The surface this antibody Fv covers on small ribosomal subunit protein uS17 is mostly loop, with a few strand residues alongside. It offers a mix of arginines, lysines and glutamates, and a small nonpolar patch of proline and leucine.

Here is the target: MAEERNVRKVRVGKVVSDKMEKTVVVAVERKVPHALYNKPMVSTKRFKAHDENNECRIGDTVKIVETRPLSKDKCWRVVEILERQK

And here is our starting Fv: VH: DVQLVESGGGLVQPGGSRKLSCAASGFTFKLYEMHWVRQAPEKGLEWVAYILDDGSMKYYADTVKGRFTISRDNPKNTLFLQMTSLRSEDTAMYYCAREYYGRDYGAYVMAVWGAGTTVTVSS VL: DIQLTQSPASLAVSLGQRVTISCRASESVLLRGKNWFQWYQQKPGQPPKLLIYAASFLQSGVPARFSGSGSGTDFSLNIHPVEEDDIAMYFCQQDLFAKWTFGGGTKLEIK

Predicted structure:
């Protein structure tokens, strides 16, 4: 019986920096209701992600997947550009 | 059963070329990163090459960079190692290995290995 | 590249005894609270078999008489009690930053 590997962590976010060679910074937002302020609150985390072909541009919505560490700060890679900035 | 079977080894002259194959079965090949690892008769294990599940990234040991190319054909469940400019020090048993990600421990491990195929580079 | 130095290169012990194999890395392999470090067993005529991953976690199907310890640069593989089935080469391995290196190996024999 074959067992599939465990699913890696997947995140969707927006590219906020593409200045580095083969590396982008992806901002992933999470909306959290805040009852006291009667407004949604946003929690944002930034990830360095590998972009092998330098295809991502600032403002793109991308899917990133966890990978083994490629450097001290980079353990994600871009697997899909879901939407270009309009 | 999960299985990896290497083929394509044999005797080759220095400067020659050879393409190794690794046939995968018993698992969804396209979901897994793959390695080539070699072992010379008088030496230990030496990692050779690595390829992502979709083939988009490849890494090579410095000893083979520029001479060896790892590739995969996911529809055919096959991993390849194209070797060129072969030298006597490339003589070894060549293994393919499947990398497994264990989310519970967060580790990326070479847990499934083939039986290997021997390449002998000799005049 | 991170170099791994194993010791001893070979040893012979009696059945039932304890064996400790050491591996030292030239640089720390600890990153984000994990040691990027494995132990492998290779019996004659067979491919390598994963024993220990992340320094101290036992791979499925590996007997509990195997254990791993250490962190950063200094690691040990312990076998107790040693059985005849343990005659093999043992290799340490690191996999930090998509660069894989193995130790030189330790040959275990039974007296």
């Amino acid at each position: 019986m074959a067992e599939e590997r465990n699913v890696r962590k997947v995140r969707v976010g927006k590219v906020v920096s593409d200045k580095m060679e083969k590396t982008v910074v992806v901002a992933v937002e999470r909306k959290v209701p805040h009852a006291l302020y009667n407004k949604p609150m946003v929690s944002t985390k930034r990830f360095k992600a590998h972009d092998e072909n330098n295809e991502c541009r600032i403002g793109d919505t991308v899917k990133i997947v966890e990978t083994r560490p490629l450097s001290k700060d980079k353990c994600w890679r871009v697997v899909e550009i879901l939407e270009r900035q309009k | 059963d999960v299985q990896l079977v290497e083929s394509g080894g044999g005797l080759v002259q220095p400067g020659g070329s050879r393409k190794l194959s690794c046939a995968a079965s018993g698992f969804t090949f396209k979901l897994y990163e793959m390695h080539w690892v070699r072992q010379a008769p008088e030496k230990g294990l030496e990692w050779v090459a690595y390829i992502l599940d979709d083939g988009s990234m490849k890494y090579y040991a410095d000893t083979v960079k520029g001479r060896f190319t790892i590739s995969r054909d996911n529809p055919k469940n096959t991993l390849f190692l194209q070797m060129t400019s072969l030298r006597s020090e490339d003589t070894a048993m060549y293994y393919c290995a499947r990398e497994y990600y264990g989310r519970d421990y967060g580790a990326y491990v070479m847990a499934v290995w083939g039986a290997g195929t021997t390449v002998t580079v000799s005049s | 590249d991170i170099q791994l130095t194993q010791s001893p290169a070979s040893l012979a012990v009696s059945l039932g005894q304890r064996v400790t194999i050491s591996c030292r890395a030239s640089e720390s392999v600890l990153l984000r609270g994990k040691n990027w470090f494995q132990w492998y067993q290779q019996k004659p005529g067979q491919p390598p078999k994963l024993l220990i991953y992340a320094a101290s976690f036992l791979q499925s199907g590996v007997p509990a008489r195997f254990s791993g310890s250490g962190s950063g640069t200094d690691f040990s593989l312990n076998i107790h009690p040693v059985e005849e089935d343990d005659i093999a080469m043992y290799f340490c391995q690191q996999d930090l930053f998509a660069k894989w290196t193995f130790g030189g190996g330790t040959k275990l024999e039974i007296k």

Every structure and binding verdict here comes from computation, not measurement. Numbering runs sequentially along each chain.

At the start, heavy-chain carboxylates pair with target Arg5, Arg8 and Arg77, both chains surround target Arg68, and the light chain covers target Pro69 to Lys72. We compare each variant with the baseline, the best design so far, and keep its mutations only if it takes that place.

## Variant 1

There is reason to expect that heavy-chain Phe27→Ile and Asp54→Gln make binding neither stronger nor weaker. The phenylalanine only grazes target Ala2. Glutamine gives up the salt bridge to target Arg77, and some bonds to target Arg5 disappear. The contacts don't explain why these losses are tolerated.

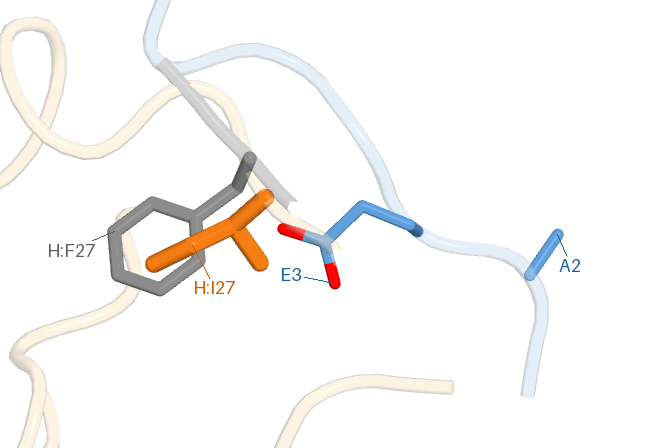
Heavy-chain Phe27→Ile near target Ala2 and Glu3, with the old side chain gray, the new one orange and the target blue. Each close-up shows one of several predicted models, with close polar atoms joined by dashes; the text goes by what most predictions agree on, which may be fewer bonds.

## Variant 2

If you make light-chain Asp95→Val, predicted binding goes down. The aspartate holds target Arg68 through a salt bridge, packing and a backbone hydrogen bond. Valine cannot pair with that charge, a likely cause, although the new complex is too uncertain to inspect.

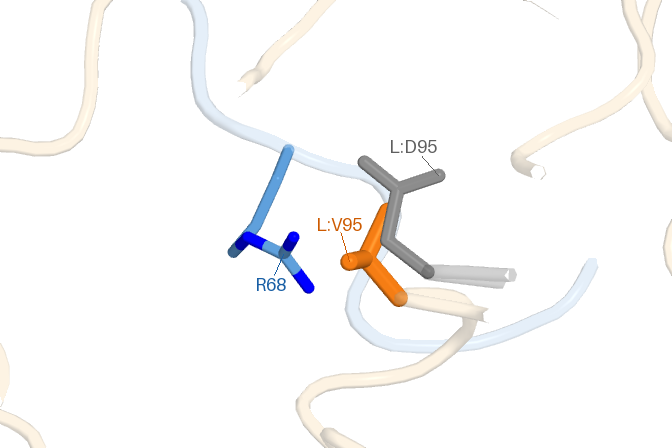
Light-chain Asp95→Val beside target Arg68.

## Variant 3

As far as predicted binding goes, heavy-chain Thr28→Tyr, Tyr32→Met, Asp53→Ser and Arg103→Asn are together detrimental. The first two trade hydrogen bonds to the target's N-terminal stretch for packing alone. Serine drops the salt bridges to target Arg5 and Arg77, and asparagine leaves target Asn6. Lost polar pairing may be the shared cost.

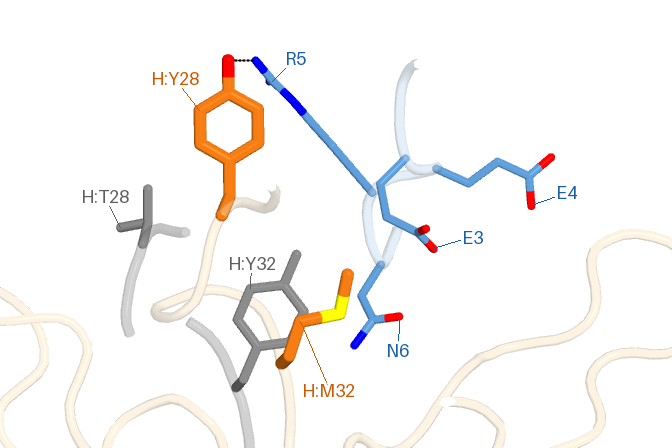
Heavy-chain Tyr32→Met and Thr28→Tyr along target Glu3 to Asn6.

## Variant 4

A flag on heavy-chain Ser56→Val: a possible gain in predicted affinity. Serine only brushes target Glu52 and Arg77, whereas valine rests against Glu52, plausibly because its branched side chain fills more space. Heavy-chain Tyr101 also picks up target Asn6. This becomes the baseline.

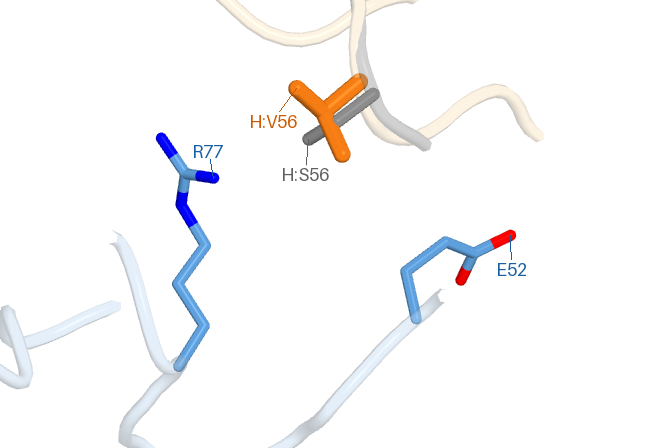
Heavy-chain Ser56→Val with target Glu52 and Arg77.

## Variant 5

We can expect heavy-chain Asp54→Glu, Arg98→Ser and Arg103→Glu, with light-chain Phe97→Val, to make binding much weaker. They alter a salt bridge to target Arg77, a contact with target Asn6 and the ring covering target Pro69 to Lys72. No reliable complex emerges, and we cannot single out a cause.

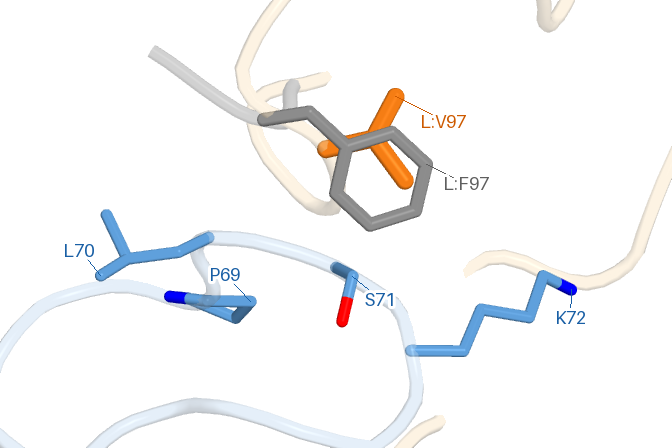
Light-chain Phe97→Val against target Pro69 to Lys72.

## Variant 6

Make heavy-chain Tyr32→Asp and Glu33→Ile with light-chain Phe97→Leu, and predicted binding falls sharply. Aromatic packing is removed from both chains, along with the carboxylate bridging target Arg5 and Arg8. Any of these could matter, but the binder's new placement is uncertain.

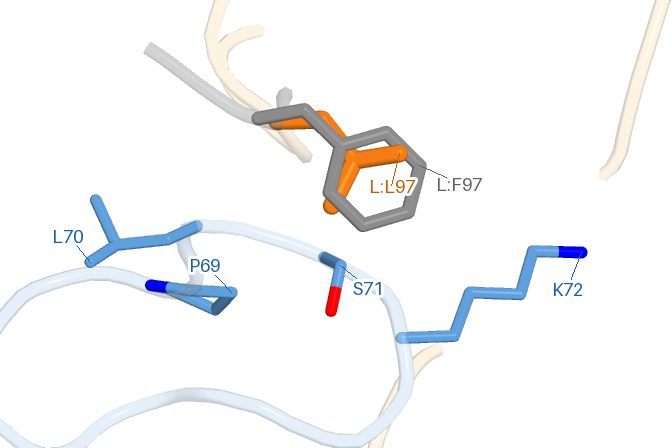
Light-chain Phe97→Leu against target Pro69 to Lys72.

## Variant 7

For modelled binding, heavy-chain Leu31→Gln, Arg103→Ser and Tyr108→Asn are strongly detrimental. The old residues touch target Arg5, Asn6, and Thr67 with Arg68, respectively. Asparagine probably cannot replace the tyrosine's broad ring, though we have no trustworthy structure to check.

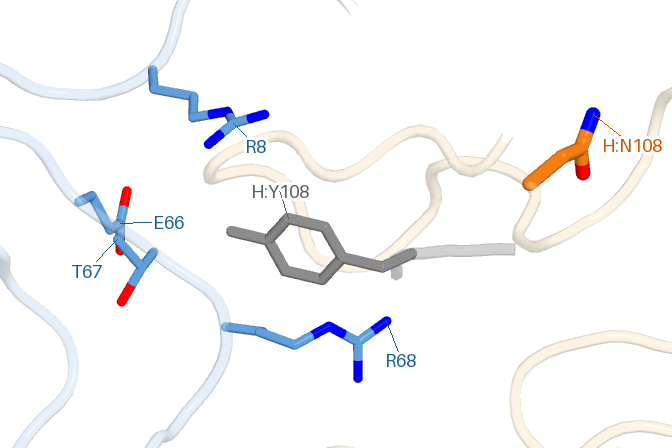
Heavy-chain Tyr108→Asn laid onto the earlier pose, with target Arg8 and Glu66 to Arg68.

## Variant 8

A flag on heavy-chain Gly26→His, Phe27→Leu and Tyr108→Asp with light-chain Leu31→Trp: a large predicted affinity loss. The binder sits differently. The aspartate keeps none of the tyrosine's hold on target Thr67 and Arg68, and the tryptophan meets target Lys31, Pro40 and Val42 instead of Pro69. Either change could contribute to the shift.

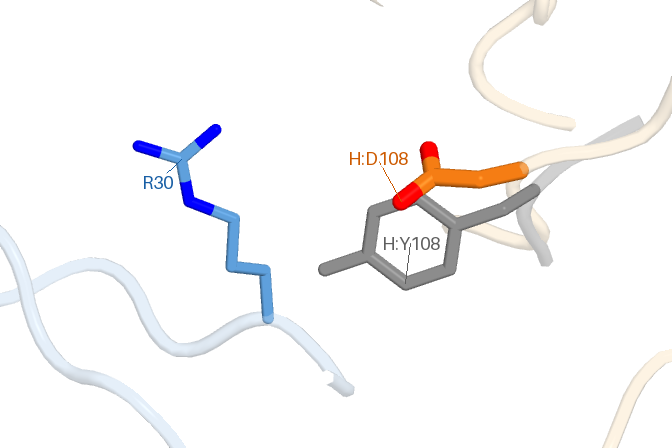
Heavy-chain Tyr108→Asp near target Arg30, with the old binder laid onto the new pose.

## Variant 9

There is reason to expect that heavy-chain Thr28→Met, Tyr32→Phe and Tyr108→Trp, with light-chain Ala98→Leu, make binding stronger. Tryptophan spreads across target Glu66, Thr67 and Arg68, with a backbone hydrogen bond to the last. Leucine leans on target Arg68 and Leu70, which alanine hardly reaches, though light-chain Phe97 lets go of that target leucine.

The new phenylalanine loses a hydrogen bond but lies against target Glu4 and Arg5, and methionine makes no lasting contact. Broader packing is a reasonable explanation, and all four mutations enter the baseline.

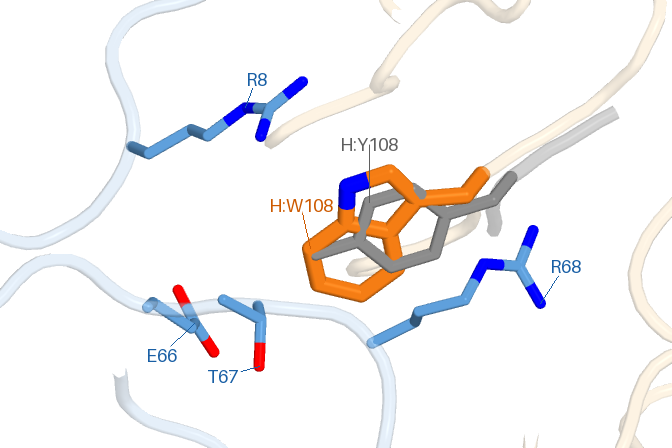
Heavy-chain Tyr108→Trp with target Arg8 and Glu66 to Arg68.

## Variant 10

If you make heavy-chain Tyr50→Phe, Tyr59→Lys, Tyr100→Phe and Tyr101→Phe, computed binding goes down. Without its hydroxyl, heavy-chain Phe101 cannot hydrogen-bond to target Glu66. Target Arg68 gains heavy-chain Phe50 and Glu33 as partners but loses backbone hydrogen bonds from heavy-chain Trp108 and light-chain Asp95, perhaps a poor exchange.

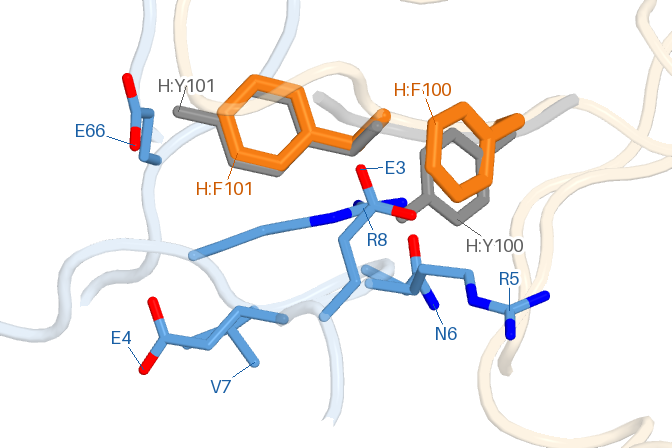
Heavy-chain Tyr101→Phe and Tyr100→Phe with target Glu3 to Arg8 and Glu66.

## Variant 11

As far as predicted binding goes, heavy-chain Trp108→Glu is detrimental. Glutamate still touches target Arg68 but forms no salt bridge, and the packing against target Glu66 and Thr67 is gone. This lone mutation suggests that the position benefits more from a broad ring than from charge.

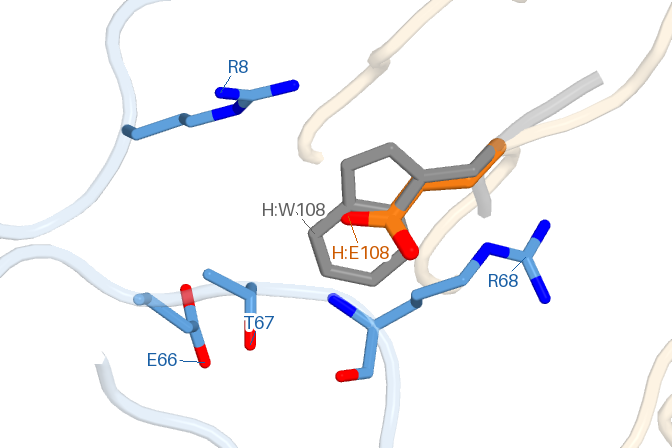
Heavy-chain Trp108→Glu with target Arg8 and Glu66 to Arg68.

## Variant 12

A flag on heavy-chain Tyr59→Ser with light-chain Leu31→Ser and Leu98→Glu: a steep drop in expected affinity. The two leucines cover target Arg68 to Leu70, and polar replacements probably suit that patch poorly. The new geometry is too uncertain to confirm this.

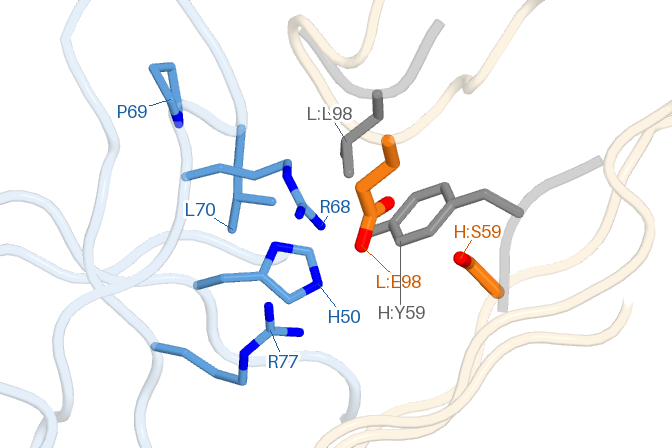
Light-chain Leu98→Glu and heavy-chain Tyr59→Ser with target His50, Arg68 to Leu70 and Arg77.

## Variant 13

We can expect heavy-chain Glu33→Asp to make binding weaker. Aspartate is one methylene shorter, yet both residues form a salt bridge with target Arg8, so the contacts leave this result unexplained.

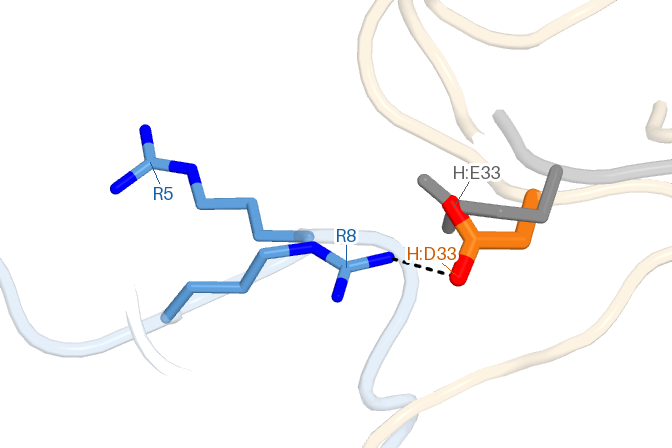
Heavy-chain Glu33→Asp with target Arg5 and Arg8.

## Variant 14

Make heavy-chain Leu31→Asp and Leu52→Val, and predicted binding goes up. Where leucine packs and backbone-bonds with target Arg5, aspartate forms a salt bridge, and it makes backbone hydrogen bonds to target Asn6 and Arg8. Valine keeps the contact with target Arg77.

Heavy-chain Met28 now reaches target Arg5, while heavy-chain Lys30 brings a like charge close to that arginine. The new pairing plausibly outweighs the repulsion, though neither mutation is tested alone. Both join the baseline.

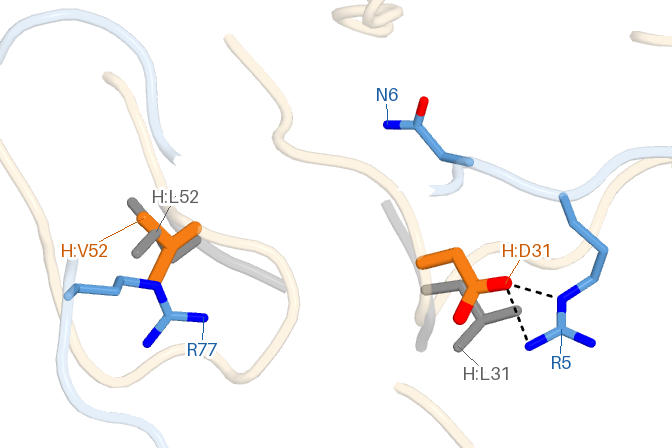
Heavy-chain Leu31→Asp and Leu52→Val with target Arg5, Asn6 and Arg77.

## Variant 15

For modelled binding, heavy-chain Tyr59→Arg and Tyr101→Asn with light-chain Phe57→Ile are beneficial. Arginine turns a glancing contact with target Glu52 into a salt bridge. Asparagine gives up the hydrogen bond to target Glu66 for one to target Asn6, while isoleucine stays off the target. Heavy-chain Glu33 also gains target Arg77 as heavy-chain Met57 leaves it. Better polar matching may explain the gain, and we carry all three forward.

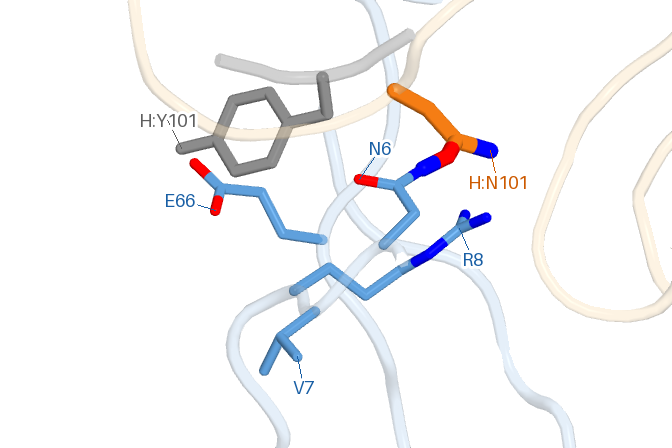
Heavy-chain Tyr101→Asn with target Asn6 to Arg8 and Glu66.

## Variant 16

A flag on heavy-chain Asp53→Pro and Val56→Thr with light-chain Lys99→Arg: little if any change in predicted affinity. Proline forfeits salt bridges to target Arg8 and Arg77. Threonine's new hydrogen bond to target Arg77 and extra packing elsewhere may compensate. The light-chain arginine finds no stable partner.

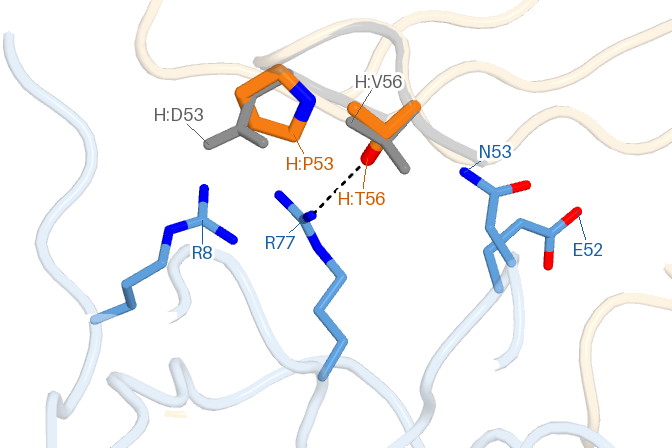
Heavy-chain Asp53→Pro and Val56→Thr with target Arg8, Glu52, Asn53 and Arg77.

## Variant 17

There is reason to expect that heavy-chain Gly26→Glu with light-chain Asp95→Asn, Phe97→Tyr and Leu98→Glu makes binding weaker. Tyrosine adds contacts along target Arg68 to Leu70, but asparagine loses the salt bridge to that arginine, and heavy-chain Trp108 loses its hydrogen bond there. As in variant 2, the missing charge is a suspect.

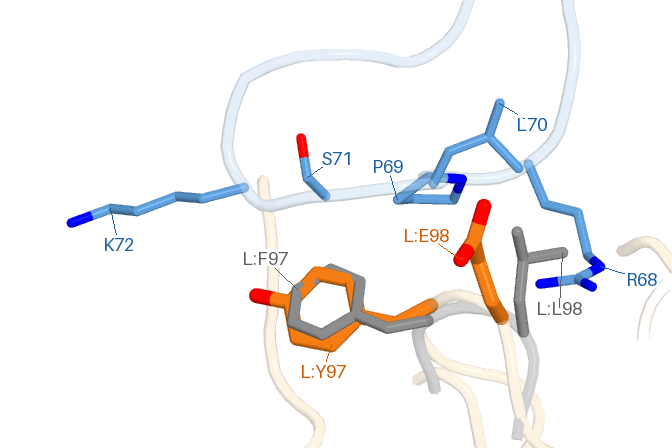
Light-chain Phe97→Tyr and Leu98→Glu along target Arg68 to Lys72.

## Variant 18

If you make heavy-chain Glu33→Asp on this baseline, predicted binding stays about level. The shorter acid keeps target Arg8 and loses target Arg77. The same mutation is unfavorable in variant 13, so its surroundings seem to matter, in ways the contacts don't reveal.

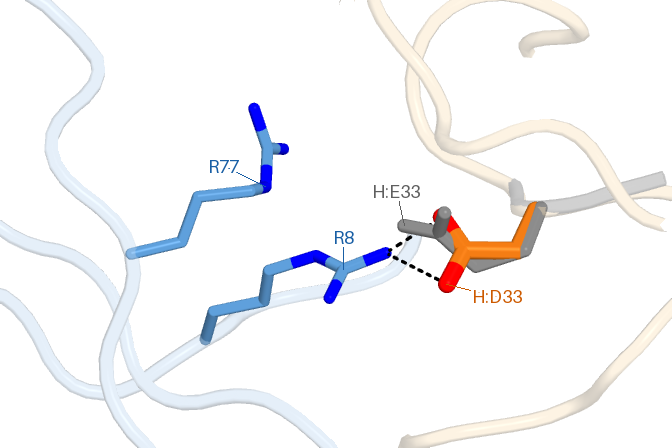
Heavy-chain Glu33→Asp with target Arg8 and Arg77.

## What this target wants

The best design is variant 15, with a confidently modelled interface and far better predicted binding than the start: VH: DVQLVESGGGLVQPGGSRKLSCAASGFMFKDFEMHWVRQAPEKGLEWVAYIVDDGVMKRYADTVKGRFTISRDNPKNTLFLQMTSLRSEDTAMYYCAREYNGRDYGAWVMAVWGAGTTVTVSS VL: DIQLTQSPASLAVSLGQRVTISCRASESVLLRGKNWFQWYQQKPGQPPKLLIYAASILQSGVPARFSGSGSGTDFSLNIHPVEEDDIAMYFCQQDLFLKWTFGGGTKLEIK

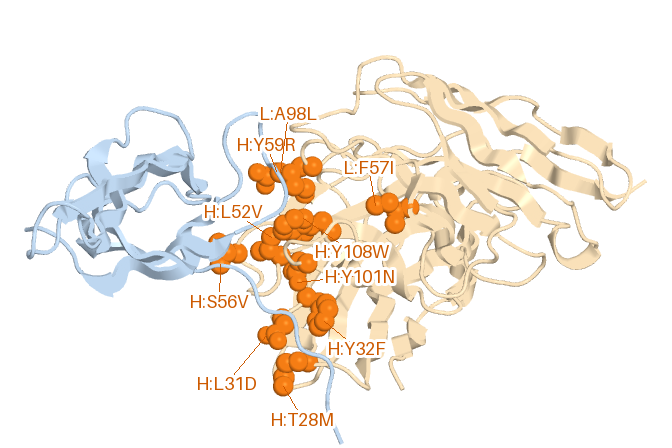
The final complex, with the target pale blue, the binder pale orange and side chains that differ from the start as orange spheres.

The predictions favor acids facing the target's arginines: heavy-chain Asp31 for Arg5, heavy-chain Glu33 and Asp53 for Arg8 and Arg77, and heavy-chain Glu99 with light-chain Asp95 for Arg68. The acids around target Arg77 look more forgiving, since variants lacking heavy-chain Asp53 or Asp54 can hold level. Target Glu52 is met by the small nonpolar heavy-chain Val56 and the positive heavy-chain Arg59, and target Asn6 by the amide of heavy-chain Asn101.

They also favor broad packing, with heavy-chain Trp108 over target Glu66 to Arg68, heavy-chain Phe32 along the target's N-terminal stretch, and light-chain Leu31, Phe97 and Leu98 around target Pro69 and Leu70. Most of these preferences come from grouped mutations and remain inferences.

The clearest things to avoid are removing the charge at light-chain 95 and replacing the ring at heavy-chain 108 with a smaller polar residue. Be wary, too, of shrinking the light-chain nonpolar patch or putting charge into it.